# Fitting a nanobody to an McjB domain

The surface this nanobody covers combines an arginine-rich helix with loops and strands bearing acidic, histidine and hydrophobic side chains. It belongs to the microcin J25-processing protein McjB C-terminal domain-containing protein from Cellulosimicrobium. All structures and binding effects here are computed, not measured.

Target: MSVRSAVGAFWRGARRLPPRQWPGVLRTVALVACVETGLRTARLPRVARWLGVPLAEAGPCAGSGTPGATGSEPMPLELAPRERAGVRDARRVLSVPGVDGTCLRQALVVGHVLRRRGPRLVLGVAKRDGTVSAHAWVEVQGWVVDDFHLHAGRPAGFERLPATPA

Starting nanobody: QVQLVESGGGLVQAGGSLRLSCAASGITLSFYSVAWYRQDPGKQRALVARIYGSISTYYDDSVKGRFTISRDNAKNTVHLQMNSLKPEDTAVYYCNADDYIDDLNYWGQGTQVTVSS

The predicted pose of the binder on its target:
């Protein structure tokens, strides 16, 4: 997909939004472009620090602690209106055809939106039914952000990877 | 038009297993928190399990260790693997898809699970 074709598709979608939502969407497009540029020109730990979503510390021995399971489903972390709108805008932009919306980019963008809450970027792997899966997500104030969902609890079955040395 | 269709229910003896499936059309389930609820006659639906995004899950205490919820985004489906079934697990099971960010909520029609002793 050419740059002109992607821009055209974006503007067609943007015209269907209420005008008051356009500034947030445009800021998010700029953020995604910055994340993409950063990932092409610098190492992940530097990009993550710059965005305010530093890599989480090393695995179970260095920072291990599993939140206890409860008998009831806890309410999601209460997002401020600007934070909720930012997450919504991130989902809109990263879901556009031709935009690279990998879990890493989602985590970096959403983590930046929530940067004032002290988020950490987490890289993890799991082995399930003989299959190894790799994934990236954000942890913020004991909550997990996974594919634009915010909830209390720990990622089941994933082992955290240690942070990469600078 | 959005539809959630449950399948995989039926009659099974205690100790047996069933695998429920929830297939969606009209929406992309990867954007939704997906849950399984059960409904006993004369009672409100009760949450059994939920998957948030790719990796985070919740289970009711009565089913922990026996039930596993999973997501297959390529097939736009969510599954509930029900092992070590008990007669108390007999109920109608419903699939629910919820998008907290856009306040969208959808329900399936339900599938009967019957566990005989």
């Amino acid at each position: 997909m050419s740059v002109r074709s992607a821009v055209g598709a974006f503007w067609r979608g943007a015209r269907r939004l209420p005008p008051r939502q356009w500034p947030g969407v445009l800021r998010t497009v700029a953020l995604v472009a910055c994340v993409e540029t950063g990932l092409r020109t610098a190492r992940l730990p530097r990009v993550a620090r710059w965005l305010g979503v530093p890599l989480a510390e090393a695995g179970p021995c260095a920072g291990s602690g599993t939140p206890g399971a409860t008998g009831s489903e806890p309410m999601p972390l209460e997002l401020a209106p600007r934070e909720r709108a930012g997450v919504r805008d991130a989902r809109r932009v990263l879901s556009v055809p031709g935009v690279d919306g990998t879990c890493l980019r989602q985590a970096l963008v959403v983590g930046h939106v929530l940067r004032r809450r002290g988020p950490r970027l987490v890289l993890g792997v799991a082995k399930r039914d003989g299959t190894v899966s790799a994934h990236a997500w954000v942890e913020v104030q004991g909550w997990v952000v996974d594919d634009f969902h915010l909830h209390a609890g720990r990622p089941a079955g994933f082992e955290r990877l240690p942070a990469t040395p600078a | 038009q959005v539809q959630l269709v449950e399948s995989g229910g039926g009659l099974v003896q205690a100790g047996g297993s069933l695998r429920l499936s929830c297939a969606a059309s009209g929406i992309t389930l990867s954007f939704y928190s997906v849950a399984w609820y059960r409904q006993d006659p004369g009672k409100q639906r009760a949450l059994v399990a939920r998957i948030y995004g790719s990796i985070s899950t919740y289970y009711d205490d009565s089913v922990k260790g026996r039930f596993t919820i999973s997501r297959d985004n390529a097939k736009n489906t969510v599954h509930l693997q029900m092992n070590s079934l008990k007669p108390e697990d007999t109920a109608v099971y419903y699939c629910n898809a919820d998008d907290y960010i856009d306040d969208l909520n959808y329900w399936g029609q339900g599938t009967q699970v019957t566990v005989s002793s």

Numbering is sequential along each chain, not by an antibody scheme. Each variant is built on and compared with the incumbent, the best design so far.

## 1. Positions 101 and 102

Would tyrosine in place of Ile101, with tryptophan in place of Asp102, make binding worse or better? Neither, by prediction. Salt bridges to target Arg88 and Arg91 disappear, but Trp102 packs against Arg88 and Arg92, and Tyr101 hydrogen-bonds to the target's Phe148 backbone. These contacts may compensate, along with a new bridge from binder Asp103 to target Arg84.

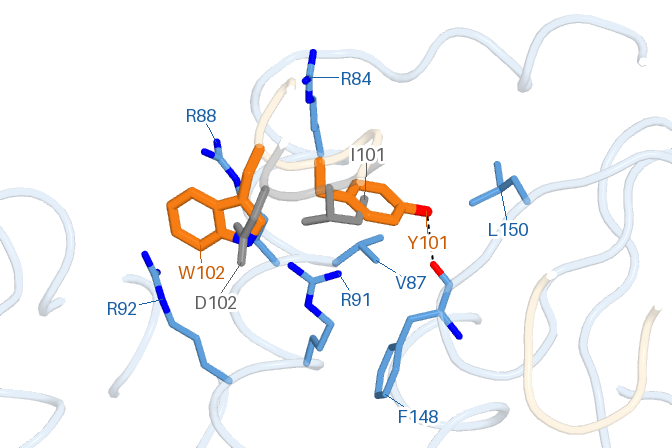
Tyr101 and Trp102 (orange) replace Ile101 and Asp102 (gray) near target Arg88, Arg91 and Phe148 (blue). Each close-up shows one of several predicted models, with close polar atoms joined by dashes; the discussion ignores those that don't recur across predictions.

## 2. Position 53

How does asparagine in place of Gly53 affect binding? The predicted effect is negative. This CDR2 glycine grazes target Asp146, Asp147 and His149. Asparagine may fit poorly there, though the variant has no reliable pose to confirm it.

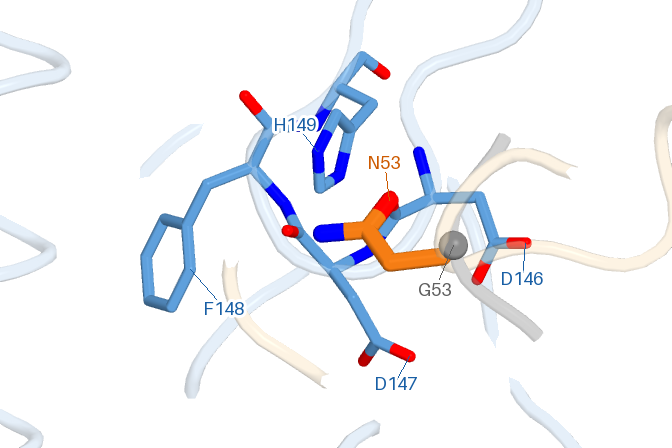
Asn53 overlaid on the earlier pose, near target Asp146 and His149.

## 3. Position 56

What happens to predicted affinity with proline in place of Ser56? It falls. The serine packs against and hydrogen-bonds to target His151. The variant cannot be placed confidently; proline's rigid ring may distort CDR2.

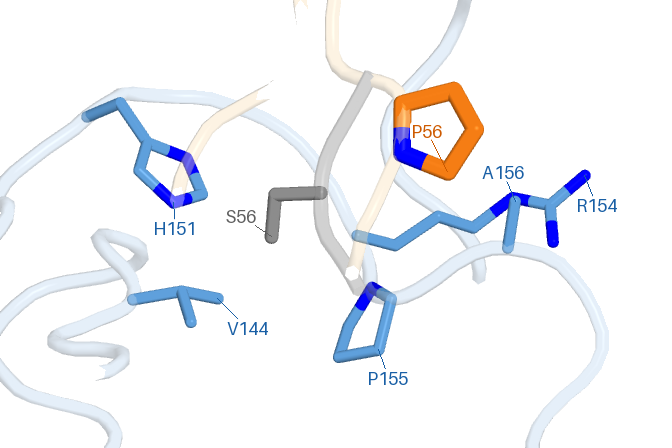
Pro56 overlaid on the earlier pose, near target His151.

## 4. Position 53

Does valine in place of Gly53 strengthen binding? No, predicted binding weakens. No dependable pose emerges, but a branched, nonpolar group may be ill suited to the target's Asp146 and Asp147.

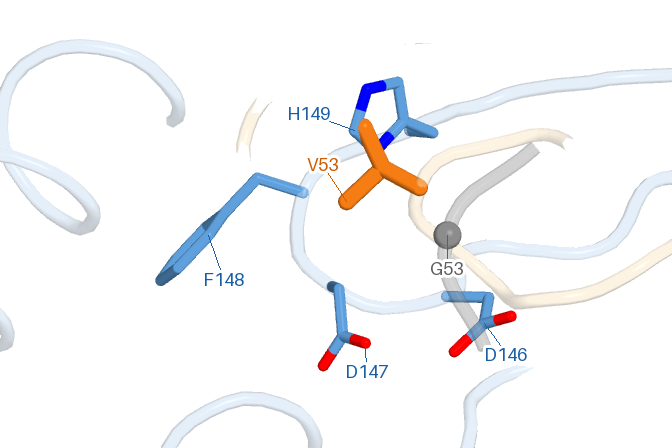
Val53 overlaid on the earlier pose, near target Asp146 and Asp147.

## 5. Positions 33 and 53

Is a variant with leucine in place of both Ser33 and Gly53 likely to gain or lose affinity? A loss is predicted. Ser33 makes a backbone hydrogen bond to target His149, which Gly53 also borders. The new contacts are uncertain, and neither mutation can be blamed alone.

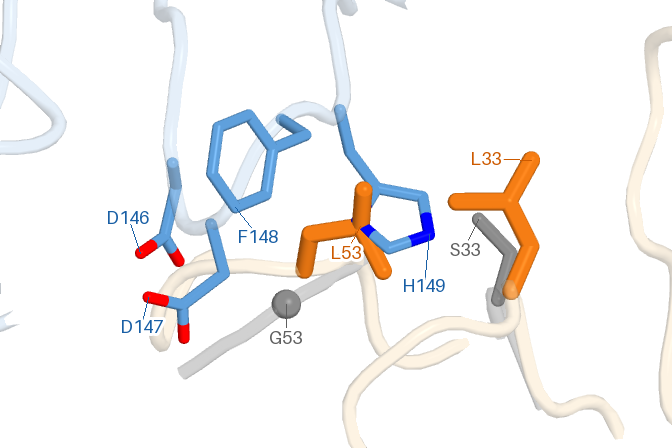
Leu33 and Leu53 overlaid on the earlier pose, near target Asp146 and His149.

## 6. Position 53

Does alanine in place of Gly53 cost affinity? Yes, by prediction, and again the pose is unreliable. Even a methyl group seems unwelcome, perhaps because it takes up room beside the target's aspartates without offering a hydrogen bond.

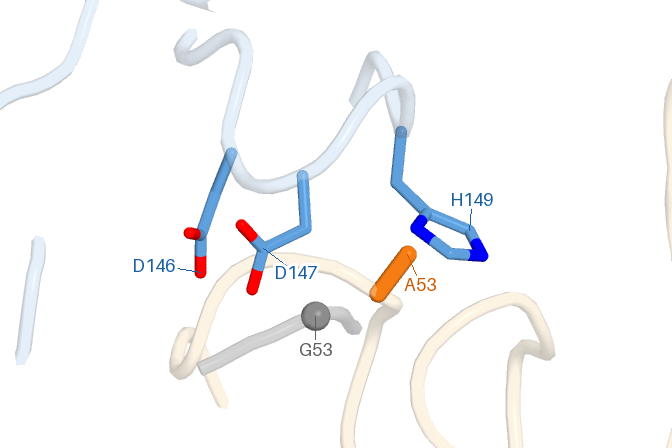
Ala53 overlaid on the earlier pose, near target Asp146 and Asp147.

## 7. Position 100

Would phenylalanine in place of Tyr100 make a worse or better binder? Predicted binding is about the same. This CDR3 tyrosine rests against target Pro76 and Arg84, whereas phenylalanine meets Leu150 and bonds to Arg84 through its own backbone. The hydroxyl appears dispensable in this design.

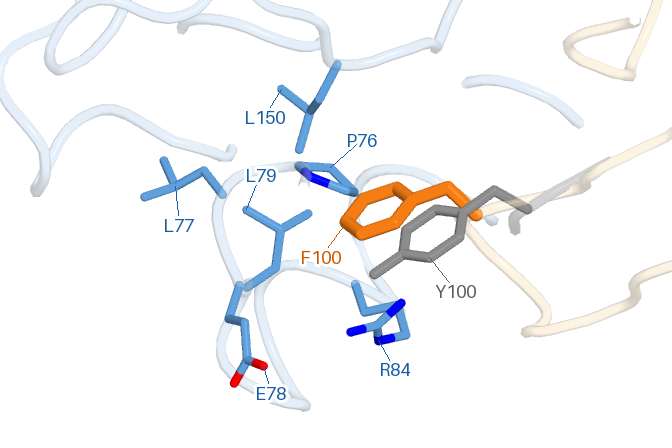
Phenylalanine in place of Tyr100, near target Pro76, Arg84 and Leu150.

## 8. Position 54

What impact does glutamate in place of Ser54 have on binding? A negligible one is expected. Serine only brushes target His135 and Asp147, while glutamate brings a like charge near Asp147. Binder Ile101 loses its packing against target Arg91, but a new hydrogen bond from binder Tyr100 to the target's Leu79 backbone may offset these costs.

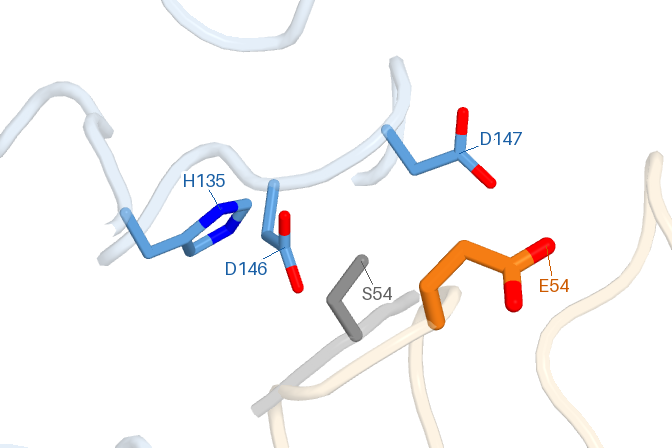
Glutamate in place of Ser54, near target His135 and Asp147.

## 9. Position 102

How does predicted affinity change with lysine in place of Asp102? It drops. Aspartate forms salt bridges with target Arg88 and Arg91. Lysine gives no trustworthy pose, plausibly because those arginines repel it.

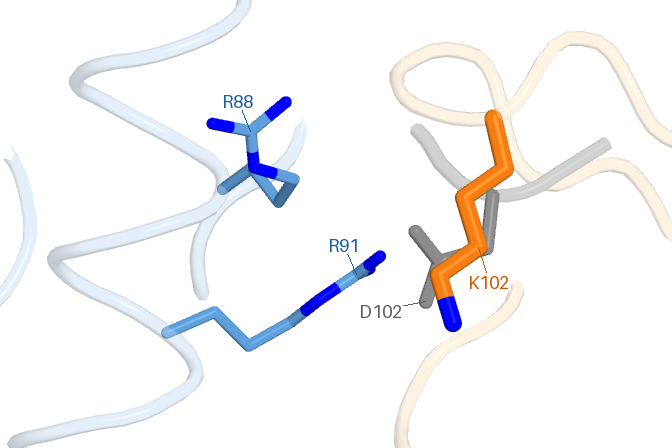
Lysine in place of Asp102, near target Arg88 and Arg91.

## 10. Position 30

Does arginine in place of Ser30 give stronger binding than the incumbent's? Yes, predicted binding is far stronger. The CDR1 serine scarcely reaches target Asp147 and His149. Arginine forms a salt bridge with Asp147 and a backbone hydrogen bond to His149, so length and positive charge probably suit this acidic spot. Binder Phe31 also gains packing against target Phe148, and binder Ile101 a backbone hydrogen bond to target Arg84. This variant becomes the incumbent.

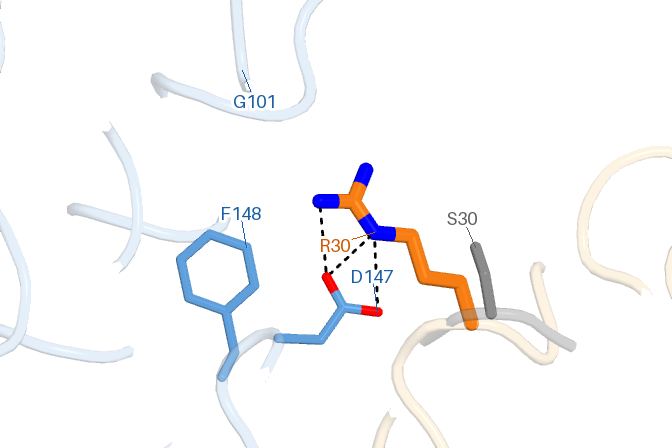
Arginine in place of Ser30, near target Asp147 and Phe148.

## 11. Positions 32 and 33

Should leucine in place of Tyr32, with tyrosine in place of Ser33, gain or lose affinity? The pair is predicted to lose it. In the incumbent, both residues only skim target His149. Leu32 now makes a backbone hydrogen bond to it, while Tyr33 packs against target Pro76 and His149 and bonds to the Leu150 backbone. These added contacts do not explain the loss.

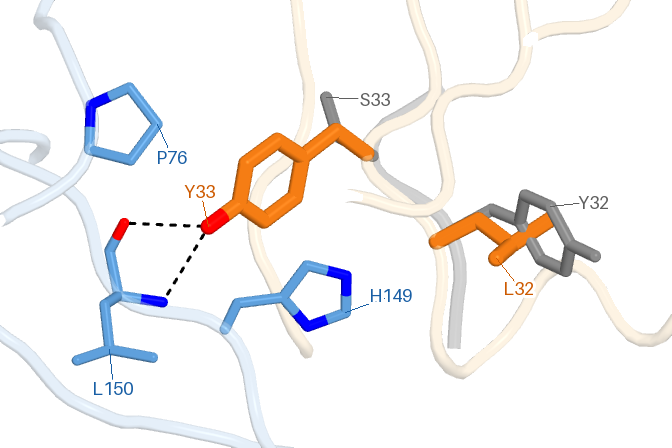
The Leu32 and Tyr33 mutations, near target Pro76, His149 and Leu150.

## 12. Positions 53 and 102

Does serine in place of Gly53, with glutamate in place of Asp102, lose affinity? No, predicted affinity rises. Where glycine made little contact, Ser53 packs against target Asp146 and His149 and hydrogen-bonds to Asp146, although binder Ser54 loses its backbone bond to that aspartate. Glu102 keeps the salt bridges to target Arg88 and Arg91 and adds Arg92.

Serine may fit because it is both small and polar, and glutamate may profit from its reach, but their contributions cannot be separated. Both carry forward.

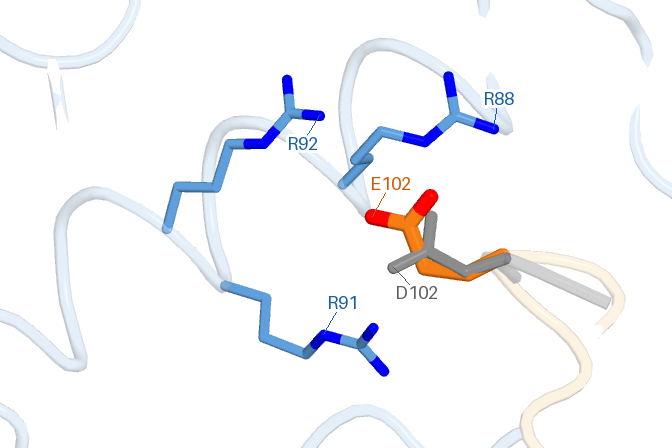
Glutamate in place of Asp102, near target Arg88, Arg91 and Arg92.

## 13. Position 99

Would arginine in place of Asp99 make binding worse or better? Far worse, by prediction. Aspartate pairs with target Arg91, so reversing its charge probably turns attraction into repulsion. No reliable pose is found.

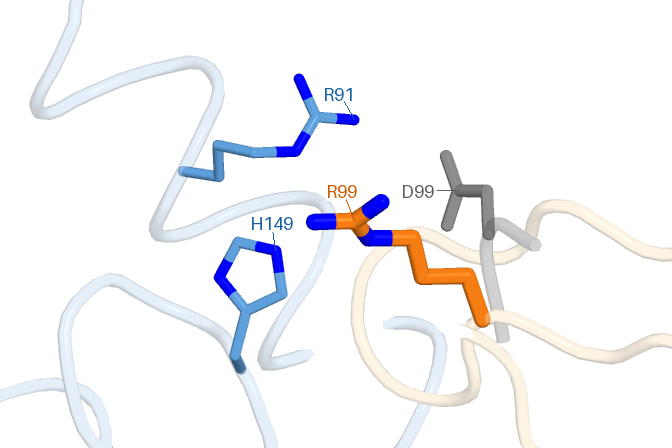
Arginine in place of Asp99, near target Arg91 and His149.

## 14. Positions 31 and 103

How do valine in place of Phe31 and threonine in place of Asp103 affect binding? The predicted effect is strongly negative. Val31 still meets target Arg91 but loses Phe148, and Thr103 gives up a salt bridge to target Arg84. Binder Ile55, Tyr58 and Tyr100 also lose some packing. Either mutation, or both, could be responsible.

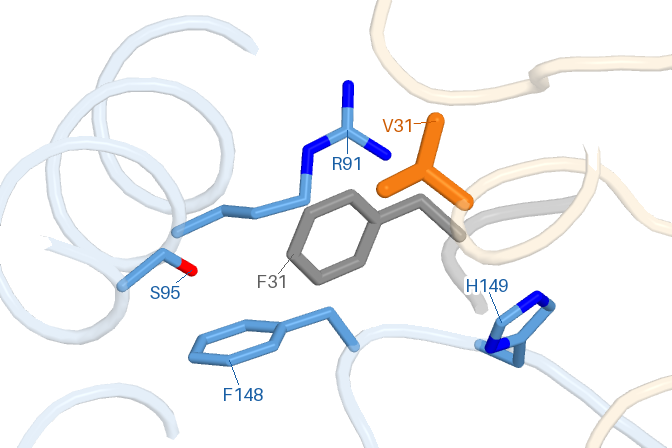
Valine in place of Phe31, near target Arg91 and Phe148.

## 15. Position 56

What does leucine in place of Ser56 do to predicted affinity? It raises it. Leucine gives up serine's hydrogen bond to target His151 but packs against Pro74, His151 and Gly153. Binder Ile55 also gains contact with target Trp137 and Val144. Broader packing by CDR2 seems to outweigh the missing bond and some lost CDR3 packing. Leu56 joins the incumbent.

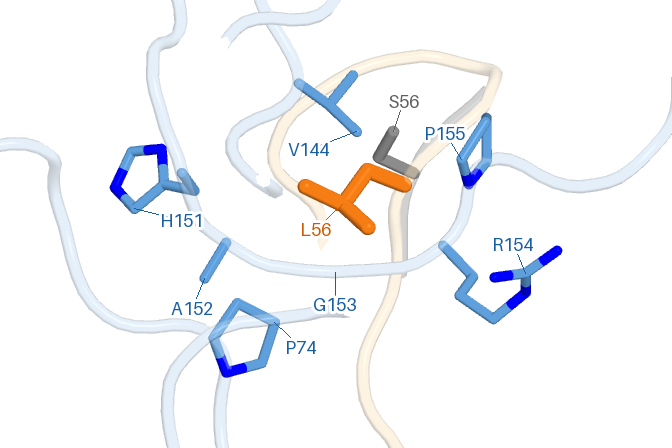
Leucine in place of Ser56, near target Pro74, His151 and Gly153.

## 16. Position 32

Does histidine in place of Tyr32 strengthen binding? No, predicted binding roughly matches that of the incumbent, which stays. Either ring makes only glancing contact with target His149, which may be why the exchange matters little.

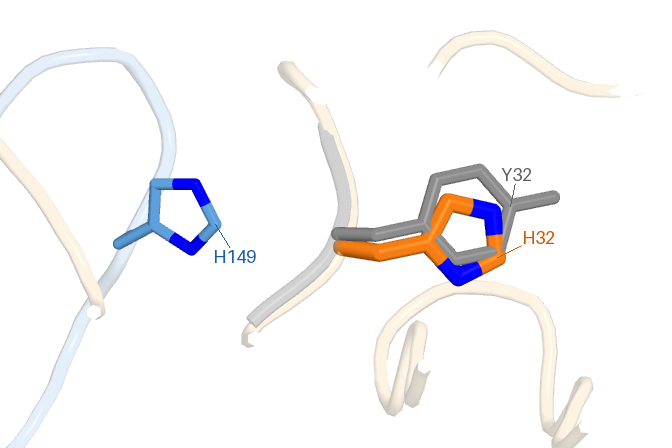
Histidine in place of Tyr32, near target His149.

## 17. Position 55

Is arginine in place of Ile55 likely to gain or lose affinity? A large loss is predicted. Isoleucine nestles among target His135, Trp137, Val144, Asp146, Pro155 and Phe158, its backbone bonded to that of Ala156. The variant's pose is uncertain, but a long, charged side chain probably suits this largely hydrophobic patch poorly.

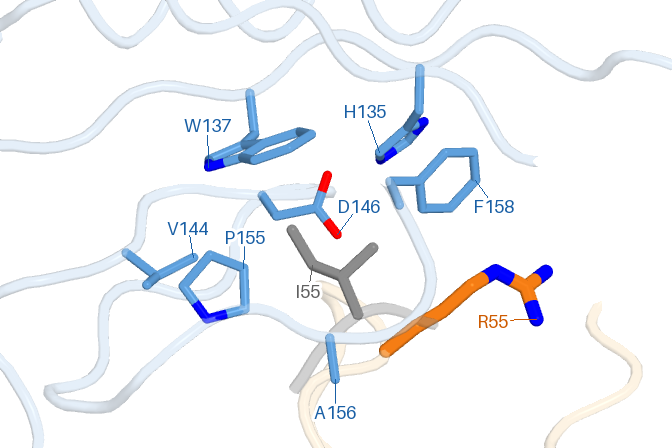
Arg55 overlaid on the earlier pose, near target Trp137, Val144 and Phe158.

## What this target wants

The best design comes from variant 15 and carries Arg30, Ser53, Leu56 and Glu102. It is predicted to bind far better than the starting nanobody, with a confidently modelled interface.

Final nanobody: QVQLVESGGGLVQAGGSLRLSCAASGITLRFYSVAWYRQDPGKQRALVARIYSSILTYYDDSVKGRFTISRDNAKNTVHLQMNSLKPEDTAVYYCNADDYIEDLNYWGQGTQVTVSS

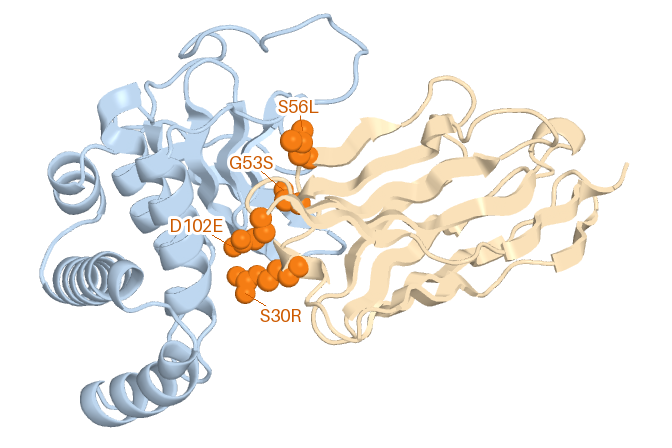
The final complex, with the target pale blue, the binder pale orange and the mutated side chains as orange spheres.

The predictions favor matched charges: binder Arg30 against target Asp147, and acidic binder residues at 99 and 102 facing target Arg91 and Arg88. They also favor hydrophobic side chains at binder positions 55 and 56. A small hydrogen-bonding residue at 53, an aromatic at 31 and an acid at 103 look useful, though that evidence comes from paired mutations. Binder Leu47, Arg50, Tyr52 and Tyr58 surround target Glu73 but remain untested, while binder Tyr100 and Ile101 supply packing and backbone bonds and tolerate some change.

On the binder, the predictions argue against positive charge at 55, 99 or 102, proline at 56, and asparagine or nonpolar side chains at 53.